Target, the DUF4440 domain-containing protein from Lysobacter enzymogenes: MNPTDPFFCEIVDTLAEIEYWLSGRAGNDALAPLLARFADAFSMISLSGDALDRAQIERFFRAGFGARPGLRIAIDEVRPLCAWDGGAALAYREIQTHGAGEPDVRRSTVVFERDDAGRIRWLRLHETAATP

Starting nanobody binder, with both chains numbered sequentially: DVQLVESGGGLVQPGGSLRLSCAASGDVFRINLMGWYRQAPGKQRELVATISINGLIYYADSVKGRFTISRDNAKNTVYLQMNSLRPEDTAVYYCNAAGLVDLFEVEDYWGQGTLVTVSS

A model of the two together, with the target as the first chain:
């Protein structure tokens, strides 16, 4: 995928901010901008199959500051699935590592929306565990 | 498992102060976030304040400037200093402790609650 594509950049930027937050490398003022990336109507299906809404994601980030020292998040296999005037859907693979441990791999489908200012917001996320 | 023991509730006049404490014991290594919720009669439980092990603090708008949360990590204890109390602060206050189980999953522990009554 083109590395200047705005949806690709949004995935990369959001996961980098999540990595910094969970590993404790973010500043105290990083939470509000991170949460602003998610639409008010955001929802997801987690690896356990649980349905989570935006309030639960906020709870997760508040509970998780610095909870994963050494966390690194990488992505690859980013594929556009479809696009329209108000958003897009993409798939990607996410690889998480914690120091010397075995990587955790997941495959995700994300739906983005654009707000009136053209800002890209995460609307829906579905994650599934994958083998490395 | 994690056990939470709360103390410090009671009756106070409007404008008064109370200090709540909550000590965690057991598998305390599971805990990253501690804080307080409250529930008034007939209302839903609402977040009051939280503090992470790294010192990141959040307050609900209704309590900003009046309540102060603090934490002693060596004792696994969280405190809520409640100043300028109003009748609308009357509620059962619940200690909460939380940690992550997996990405996007939270494990919560709750105290039994301590009653705060603000009335003349």
């Amino acid at each position: 995928m083109n590395p200047t594509d705005p949806f690709f950049c949004e995935i990369v930027d959001t996961l980098a901010e999540i990595e910094y937050w969970l590993s404790g490398r973010a500043g105290n003022d990083a939470l509000a901008p991170l949460l602003a990336r998610f639409a008010d109507a955001f929802s997801m299906i987690s690896l356990s199959g649980d349905a989570l809404d935006r309030a639960q994601i906020e709870r997760f980030f508040r509970a998780g500051f610095g909870a994963r020292p050494g966390l690194r998040i990488a992505i690859d296999e980013v594929r556009p699935l479809c696009a329209w005037d108000g958003g897009a859907a993409l798939a990607y693979r996410e690889i998480q590592t914690h120091g010397a441990g075995e990587p955790d791999v997941r495959r995700s489908t994300v739906v983005f929306e654009r707000d009136d200012a053209g800002r890209i917001r995460w609307l829906r996320l579905h994650e599934t565990a994958a083998t490395p | 498992d994690v056990q939470l023991v709360e103390s410090g509730g009671g009756l106070v006049q409007p404008g008064g102060s109370l200090r709540l404490s909550c000590a965690a014991s057991g598998d305390v290594f599971r805990i990253n976030l501690m804080g307080w919720y409250r529930q008034a009669p007939g209302k839903q439980r609402e977040l009051v304040a939280t503090i992470s092990i790294n010192g990141l603090i959040y307050y609900a708008d209704s309590v900003k400037g009046r309540f102060t949360i603090s934490r002693d990590n060596a004792k696994n204890t969280v405190y809520l200093q409640m100043n300028s109390l109003r009748p609308e602060d009357t509620a059962v206050y619940y200690c909460n402790a939380a940690g992550l189980v997996d990405l996007f999953e939270v494990e919560d522990y709750w105290g039994q609650g301590t009653l705060v009554t603000v009335s003349s």

Every structure and outcome here comes from computational prediction, not from an experiment.

## Step 1: N32Y

Problem: How would N32Y change the interaction with the target?

Solution: It is predicted to weaken it greatly. In CDR1, Asn32 hydrogen-bonds to the backbone of target Ala63 and Phe65 and rests against Ala67. The tyrosine variant has no reliable pose, perhaps because the ring is too bulky so near the target's backbone.

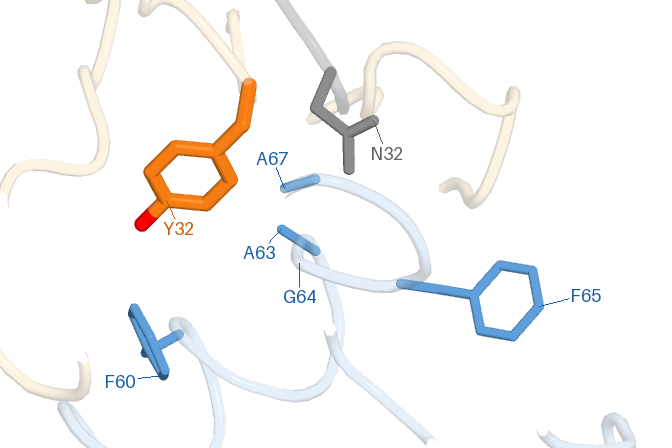
N32Y beside target Ala63, Phe65 and Ala67, with the old side chain gray, the new one orange and target residues blue. Dashes in these pictures mark polar contacts in a single prediction; the description keeps to bonds found in a majority of the models.

## Step 2: N32M and S52L

Problem: Are N32M and S52L together likely to hurt the interaction?

Solution: Yes, the modelled loss is large. Methionine lacks Asn32's hydrogen-bonding amide, and leucine enlarges CDR2's Ser52, which only grazes target Phe65. The complex becomes uncertain, and neither substitution can be blamed individually.

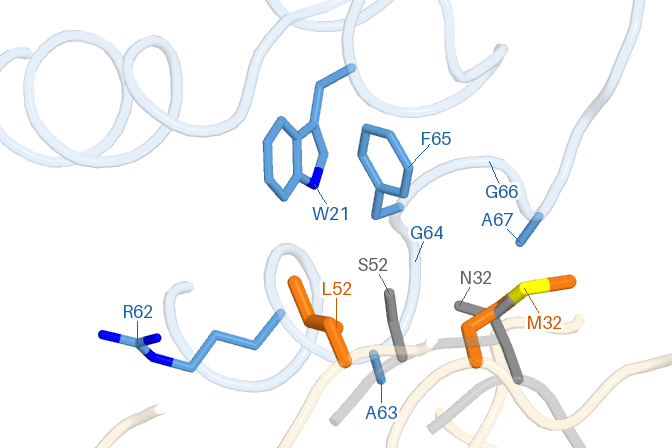
N32M and S52L near target Ala63, Phe65 and Ala67.

## Step 3: N96W

Problem: Does N96W reduce the binder's affinity?

Solution: Yes, predicted affinity falls sharply. Asn96 in CDR3 hydrogen-bonds to target Arg59, as does framework Tyr37. With tryptophan, the binder cannot be placed reliably, suggesting that this site suits a small hydrogen-bond acceptor.

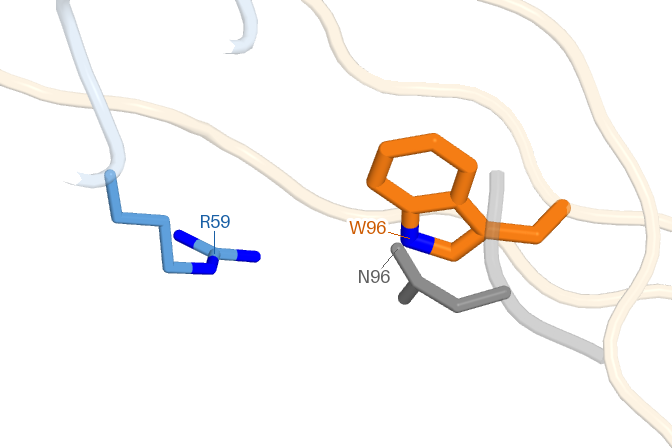
N96W beside target Arg59.

## Step 4: V106R

Problem: Does the V106R variant bind more poorly than the running best?

Solution: Yes, it is expected to bind far more poorly. Val106 in CDR3 lies against target Phe60 and Ala63. Arginine yields no dependable pose, plausibly because it brings charge to a hydrophobic patch beside target Arg59.

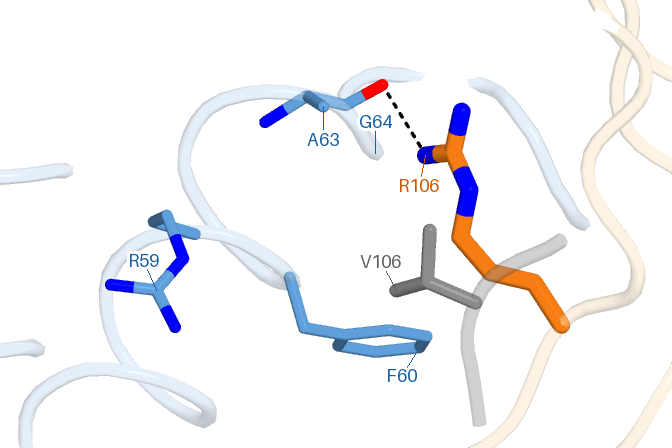
V106R near target Arg59, Phe60 and Ala63.

## Step 5: L33F

Problem: Does the L33F variant bind more tightly or more loosely than the running best?

Solution: More loosely, by prediction. Leu33 in CDR1 sits against target Ala63. Phenylalanine is also hydrophobic, yet leaves the pose uncertain, so its wider, rigid ring may fit this helix poorly.

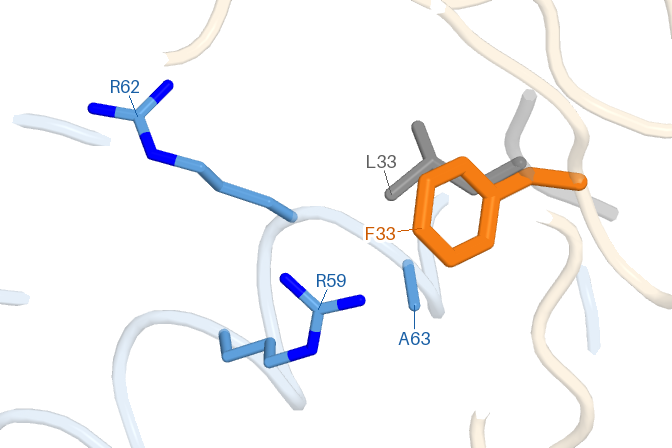
L33F near target Arg59, Arg62 and Ala63.

## Step 6: A98W and L100K

Problem: How would A98W with L100K change the interaction?

Solution: The pair is predicted to weaken it severely. In CDR3, Ala98 skims target Arg59 and Ala63, while Leu100 nestles among target Phe60, Ala63, Gly64, Ala67 and Arg68. No trustworthy complex emerges; tryptophan's bulk, lysine's charge or both could be responsible.

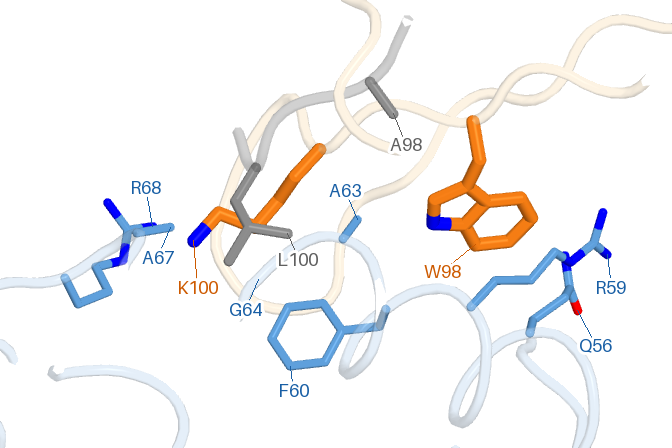
A98W and L100K near target Arg59, Phe60, Ala63 and Arg68.

## Step 7: Y58H and V106I

Problem: Are Y58H and V106I together likely to hurt the interaction?

Solution: No, they should help, according to the prediction. In CDR2, His58 keeps tyrosine's packing against target Arg62 and adds a hydrogen bond to it. Ile106 lies against target Arg59 and Phe60, where valine met Phe60 and Ala63. Elsewhere, binder Asn32 gains packing with target Ala63, and binder Asp102 now sits near the like charge of target Asp104. Either substitution could supply the benefit, and both enter the running best.

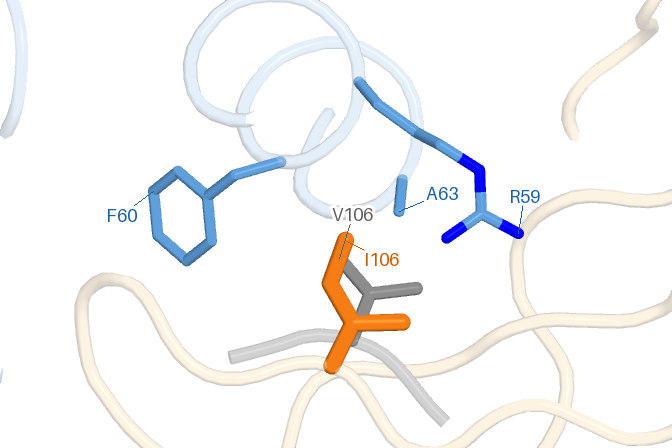
V106I beside target Arg59, Phe60 and Ala63.

## Step 8: D108F

Problem: Does D108F reduce affinity?

Solution: Yes, computed affinity drops steeply. Asp108 in CDR3 forms a salt bridge with target Arg59. Phenylalanine cannot pair charges and gives no credible pose, suggesting that the bridge anchors the binder.

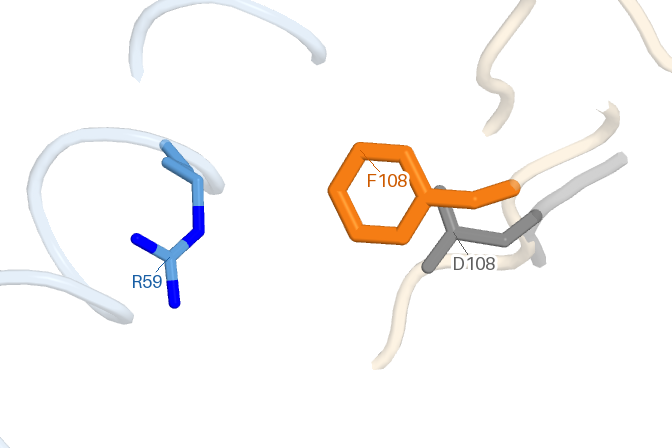
D108F beside target Arg59.

## Step 9: D102S

Problem: Does the D102S variant bind more poorly than the running best?

Solution: No, it is predicted to bind much more strongly. Asp102 in CDR3 forms a salt bridge with target Arg106 but lies near target Asp104. Serine only brushes these residues, Phe60 and Arg68. Meanwhile, the backbones of binder Leu100 and Leu103 gain hydrogen bonds to target Arg68 and Arg106 respectively, and binder Glu105 gains one to the backbone of target Leu47. Relieving the repulsion may let the loop settle, outweighing the lost bridge. D102S is kept.

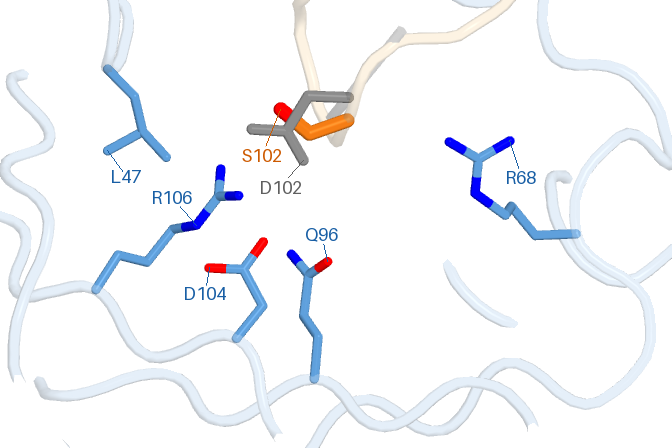
D102S near target Arg68, Asp104 and Arg106.

## Step 10: L100F

Problem: Does the L100F variant bind more tightly or more loosely than the running best?

Solution: Far more loosely, in the prediction. Leu100 fits against target Phe60, Ala63, Gly64 and Arg68, and its backbone hydrogen-bonds to Arg68. Phenylalanine leaves the complex unresolved, so shape probably matters here as well as hydrophobicity.

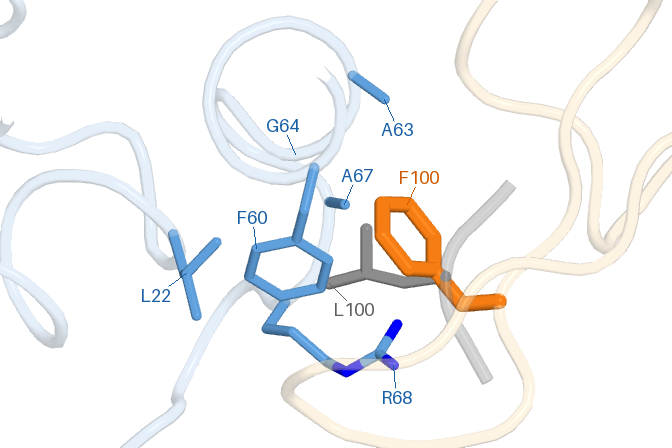
L100F among target Phe60, Ala63, Gly64 and Arg68.

## Step 11: I106M

Problem: How would I106M change the interaction?

Solution: It is expected to strengthen it. Methionine covers target Arg59 and Phe60 just as isoleucine does, while binder Asn32 loses its hydrogen bonds to the backbone of target Ala63 and Phe65. These contacts do not explain the gain, though a flexible chain may fit better. Met106 joins the running best.

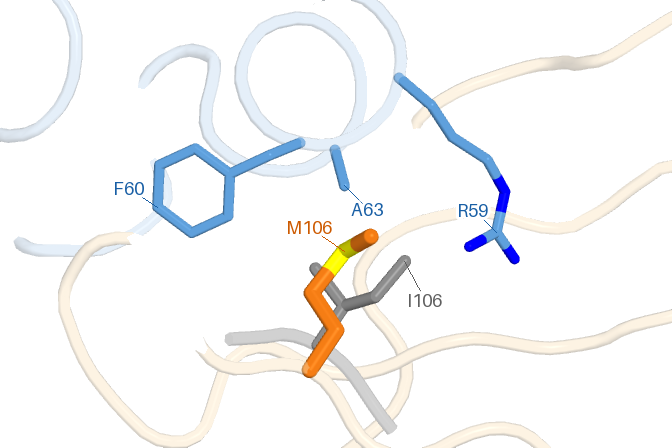
I106M beside target Arg59, Phe60 and Ala63.

## Step 12: E105S

Problem: Is E105S likely to hurt the interaction?

Solution: Yes, it is predicted to hurt. Glu105 in CDR3 hydrogen-bonds to target Ser46 and Ser48 and the backbone of Leu47 and Ser48. Serine merely grazes Ser48 and Phe60, and binder Leu103 loses its backbone bond to target Arg106. Glutamate's reach and hydrogen bonds apparently outweigh its proximity to negatively charged target Asp50.

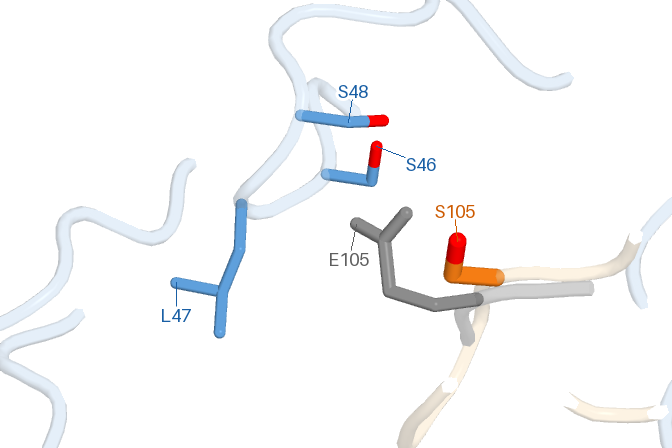
E105S beside target Ser46, Leu47 and Ser48.

## Step 13: M106E

Problem: Does M106E reduce affinity?

Solution: Yes, modelled affinity decreases greatly. Met106 rests on target Arg59 and Phe60. Glutamate could in principle pair with that arginine, yet no convincing pose results. Together with V106R, this suggests that the site disfavors either charge.

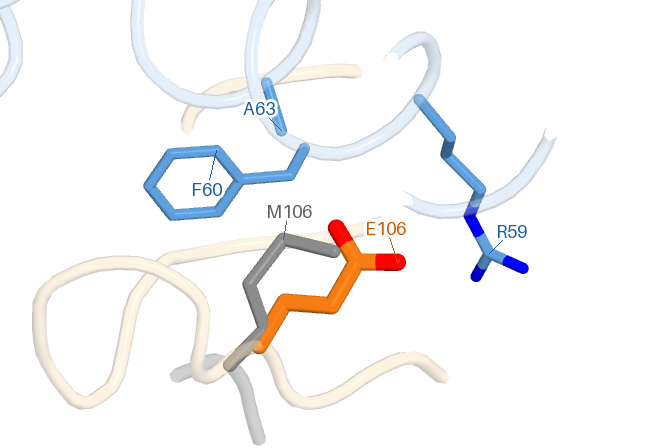
M106E near target Arg59, Phe60 and Ala63.

## Step 14: M106L

Problem: Does the M106L variant bind more poorly than the running best?

Solution: No, its predicted binding is stronger. Leucine keeps methionine's contacts with target Arg59 and Phe60 and also reaches Ala63, probably filling the patch more completely. Leu106 is carried forward.

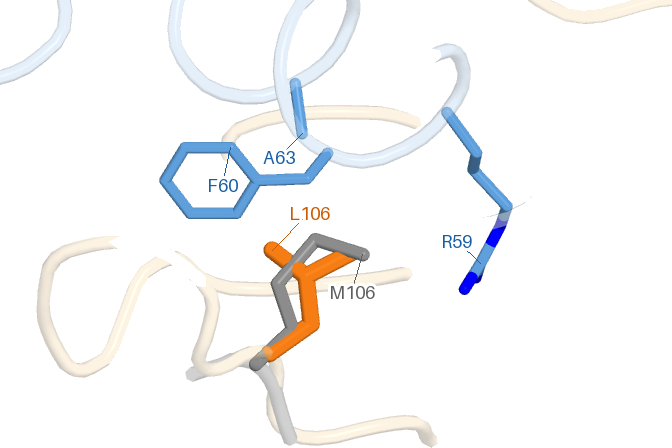
M106L beside target Arg59, Phe60 and Ala63.

## Step 15: E105L and D108Y

Problem: With E105L and D108Y, does the binder hold more tightly or more loosely than the running best?

Solution: Much more loosely, as computed. The pair removes the carboxylates that engage target Ser46, Leu47 and Ser48 and bridge to Arg59, and the pose becomes unreliable. Their shares cannot be separated, although earlier single substitutions at both positions also fare worse.

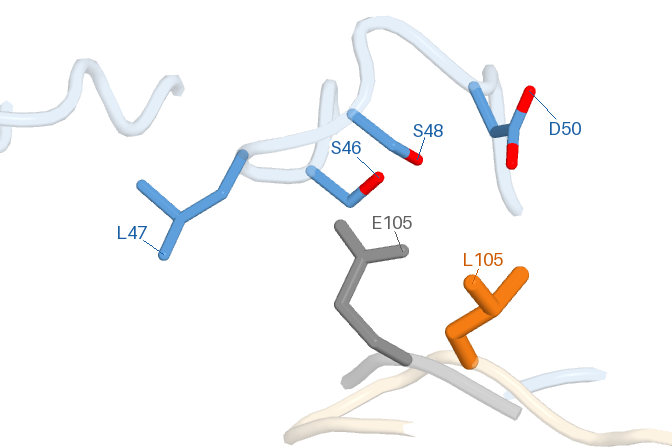
E105L near target Ser46, Leu47, Ser48 and Asp50.

## Step 16: L56I and S102G

Problem: How would L56I with S102G change the interaction?

Solution: They are predicted to weaken it considerably. In CDR2, Ile56 keeps leucine's contacts with target Trp21, Arg62 and Phe65 and adds Asn28. Ser102 lightly touches target Leu47, Phe60, Arg68 and Arg106; glycine brushes only Phe60. Binder Leu33 and Leu103 gain packing with target Arg59 and Arg106 respectively. However, binder Leu100 stops packing against target Arg68, and the backbones of binder Val101 and Leu103 lose their hydrogen bonds to Arg68 and Arg106. Glycine may loosen CDR3, but neither substitution is tested alone.

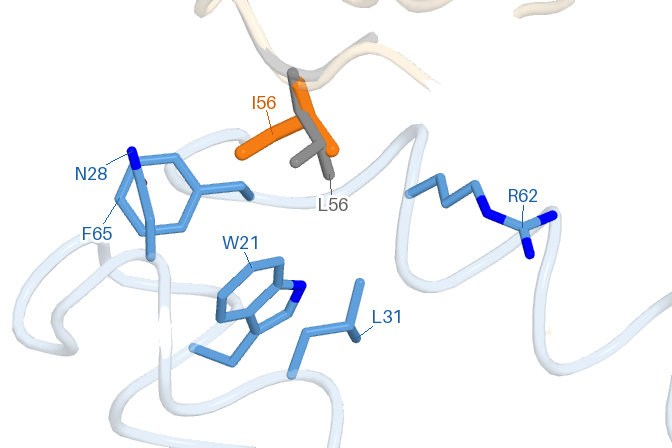
L56I near target Trp21, Asn28, Arg62 and Phe65.

## What this target wants

The best design overall comes from step 14. It carries Y58H, D102S and V106L, has a confidently modelled interface, and is predicted to bind far better than the start.

Final sequence: DVQLVESGGGLVQPGGSLRLSCAASGDVFRINLMGWYRQAPGKQRELVATISINGLIHYADSVKGRFTISRDNAKNTVYLQMNSLRPEDTAVYYCNAAGLVSLFELEDYWGQGTLVTVSS

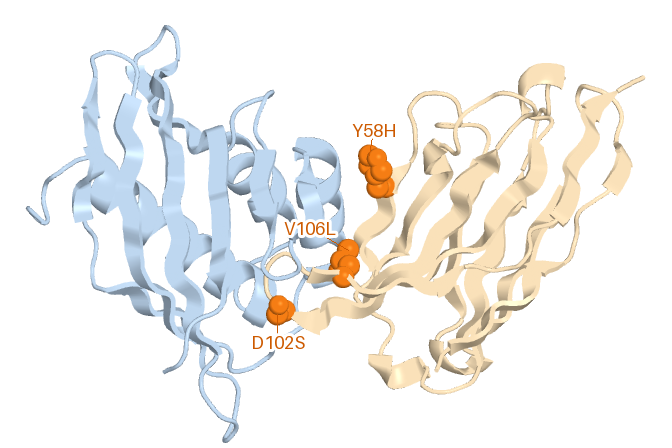
The final complex, with the target pale blue, the binder pale orange and side chains that differ from the start as orange spheres.

The predictions favor hydrophobic CDR3 side chains around target Phe60: Leu100, Leu106 and the untested Leu103 and Phe104. Target Arg59 takes polar partners, namely binder Tyr37, Asn96 and Asp108. Binder Glu105 supplies the reach to bond with target Ser46 through Ser48, while neutral Ser102 appears to let the CDR3 backbone engage target Arg68 and Arg106. In CDR2, Leu56 covers target Trp21 and Phe65, and His58 hydrogen-bonds to target Arg62.

On the binder, the predictions disfavor aromatic replacements at 32, 33, 96, 100 and 108, either charge at 106, aspartate at 102, and trading Glu105 for a short serine.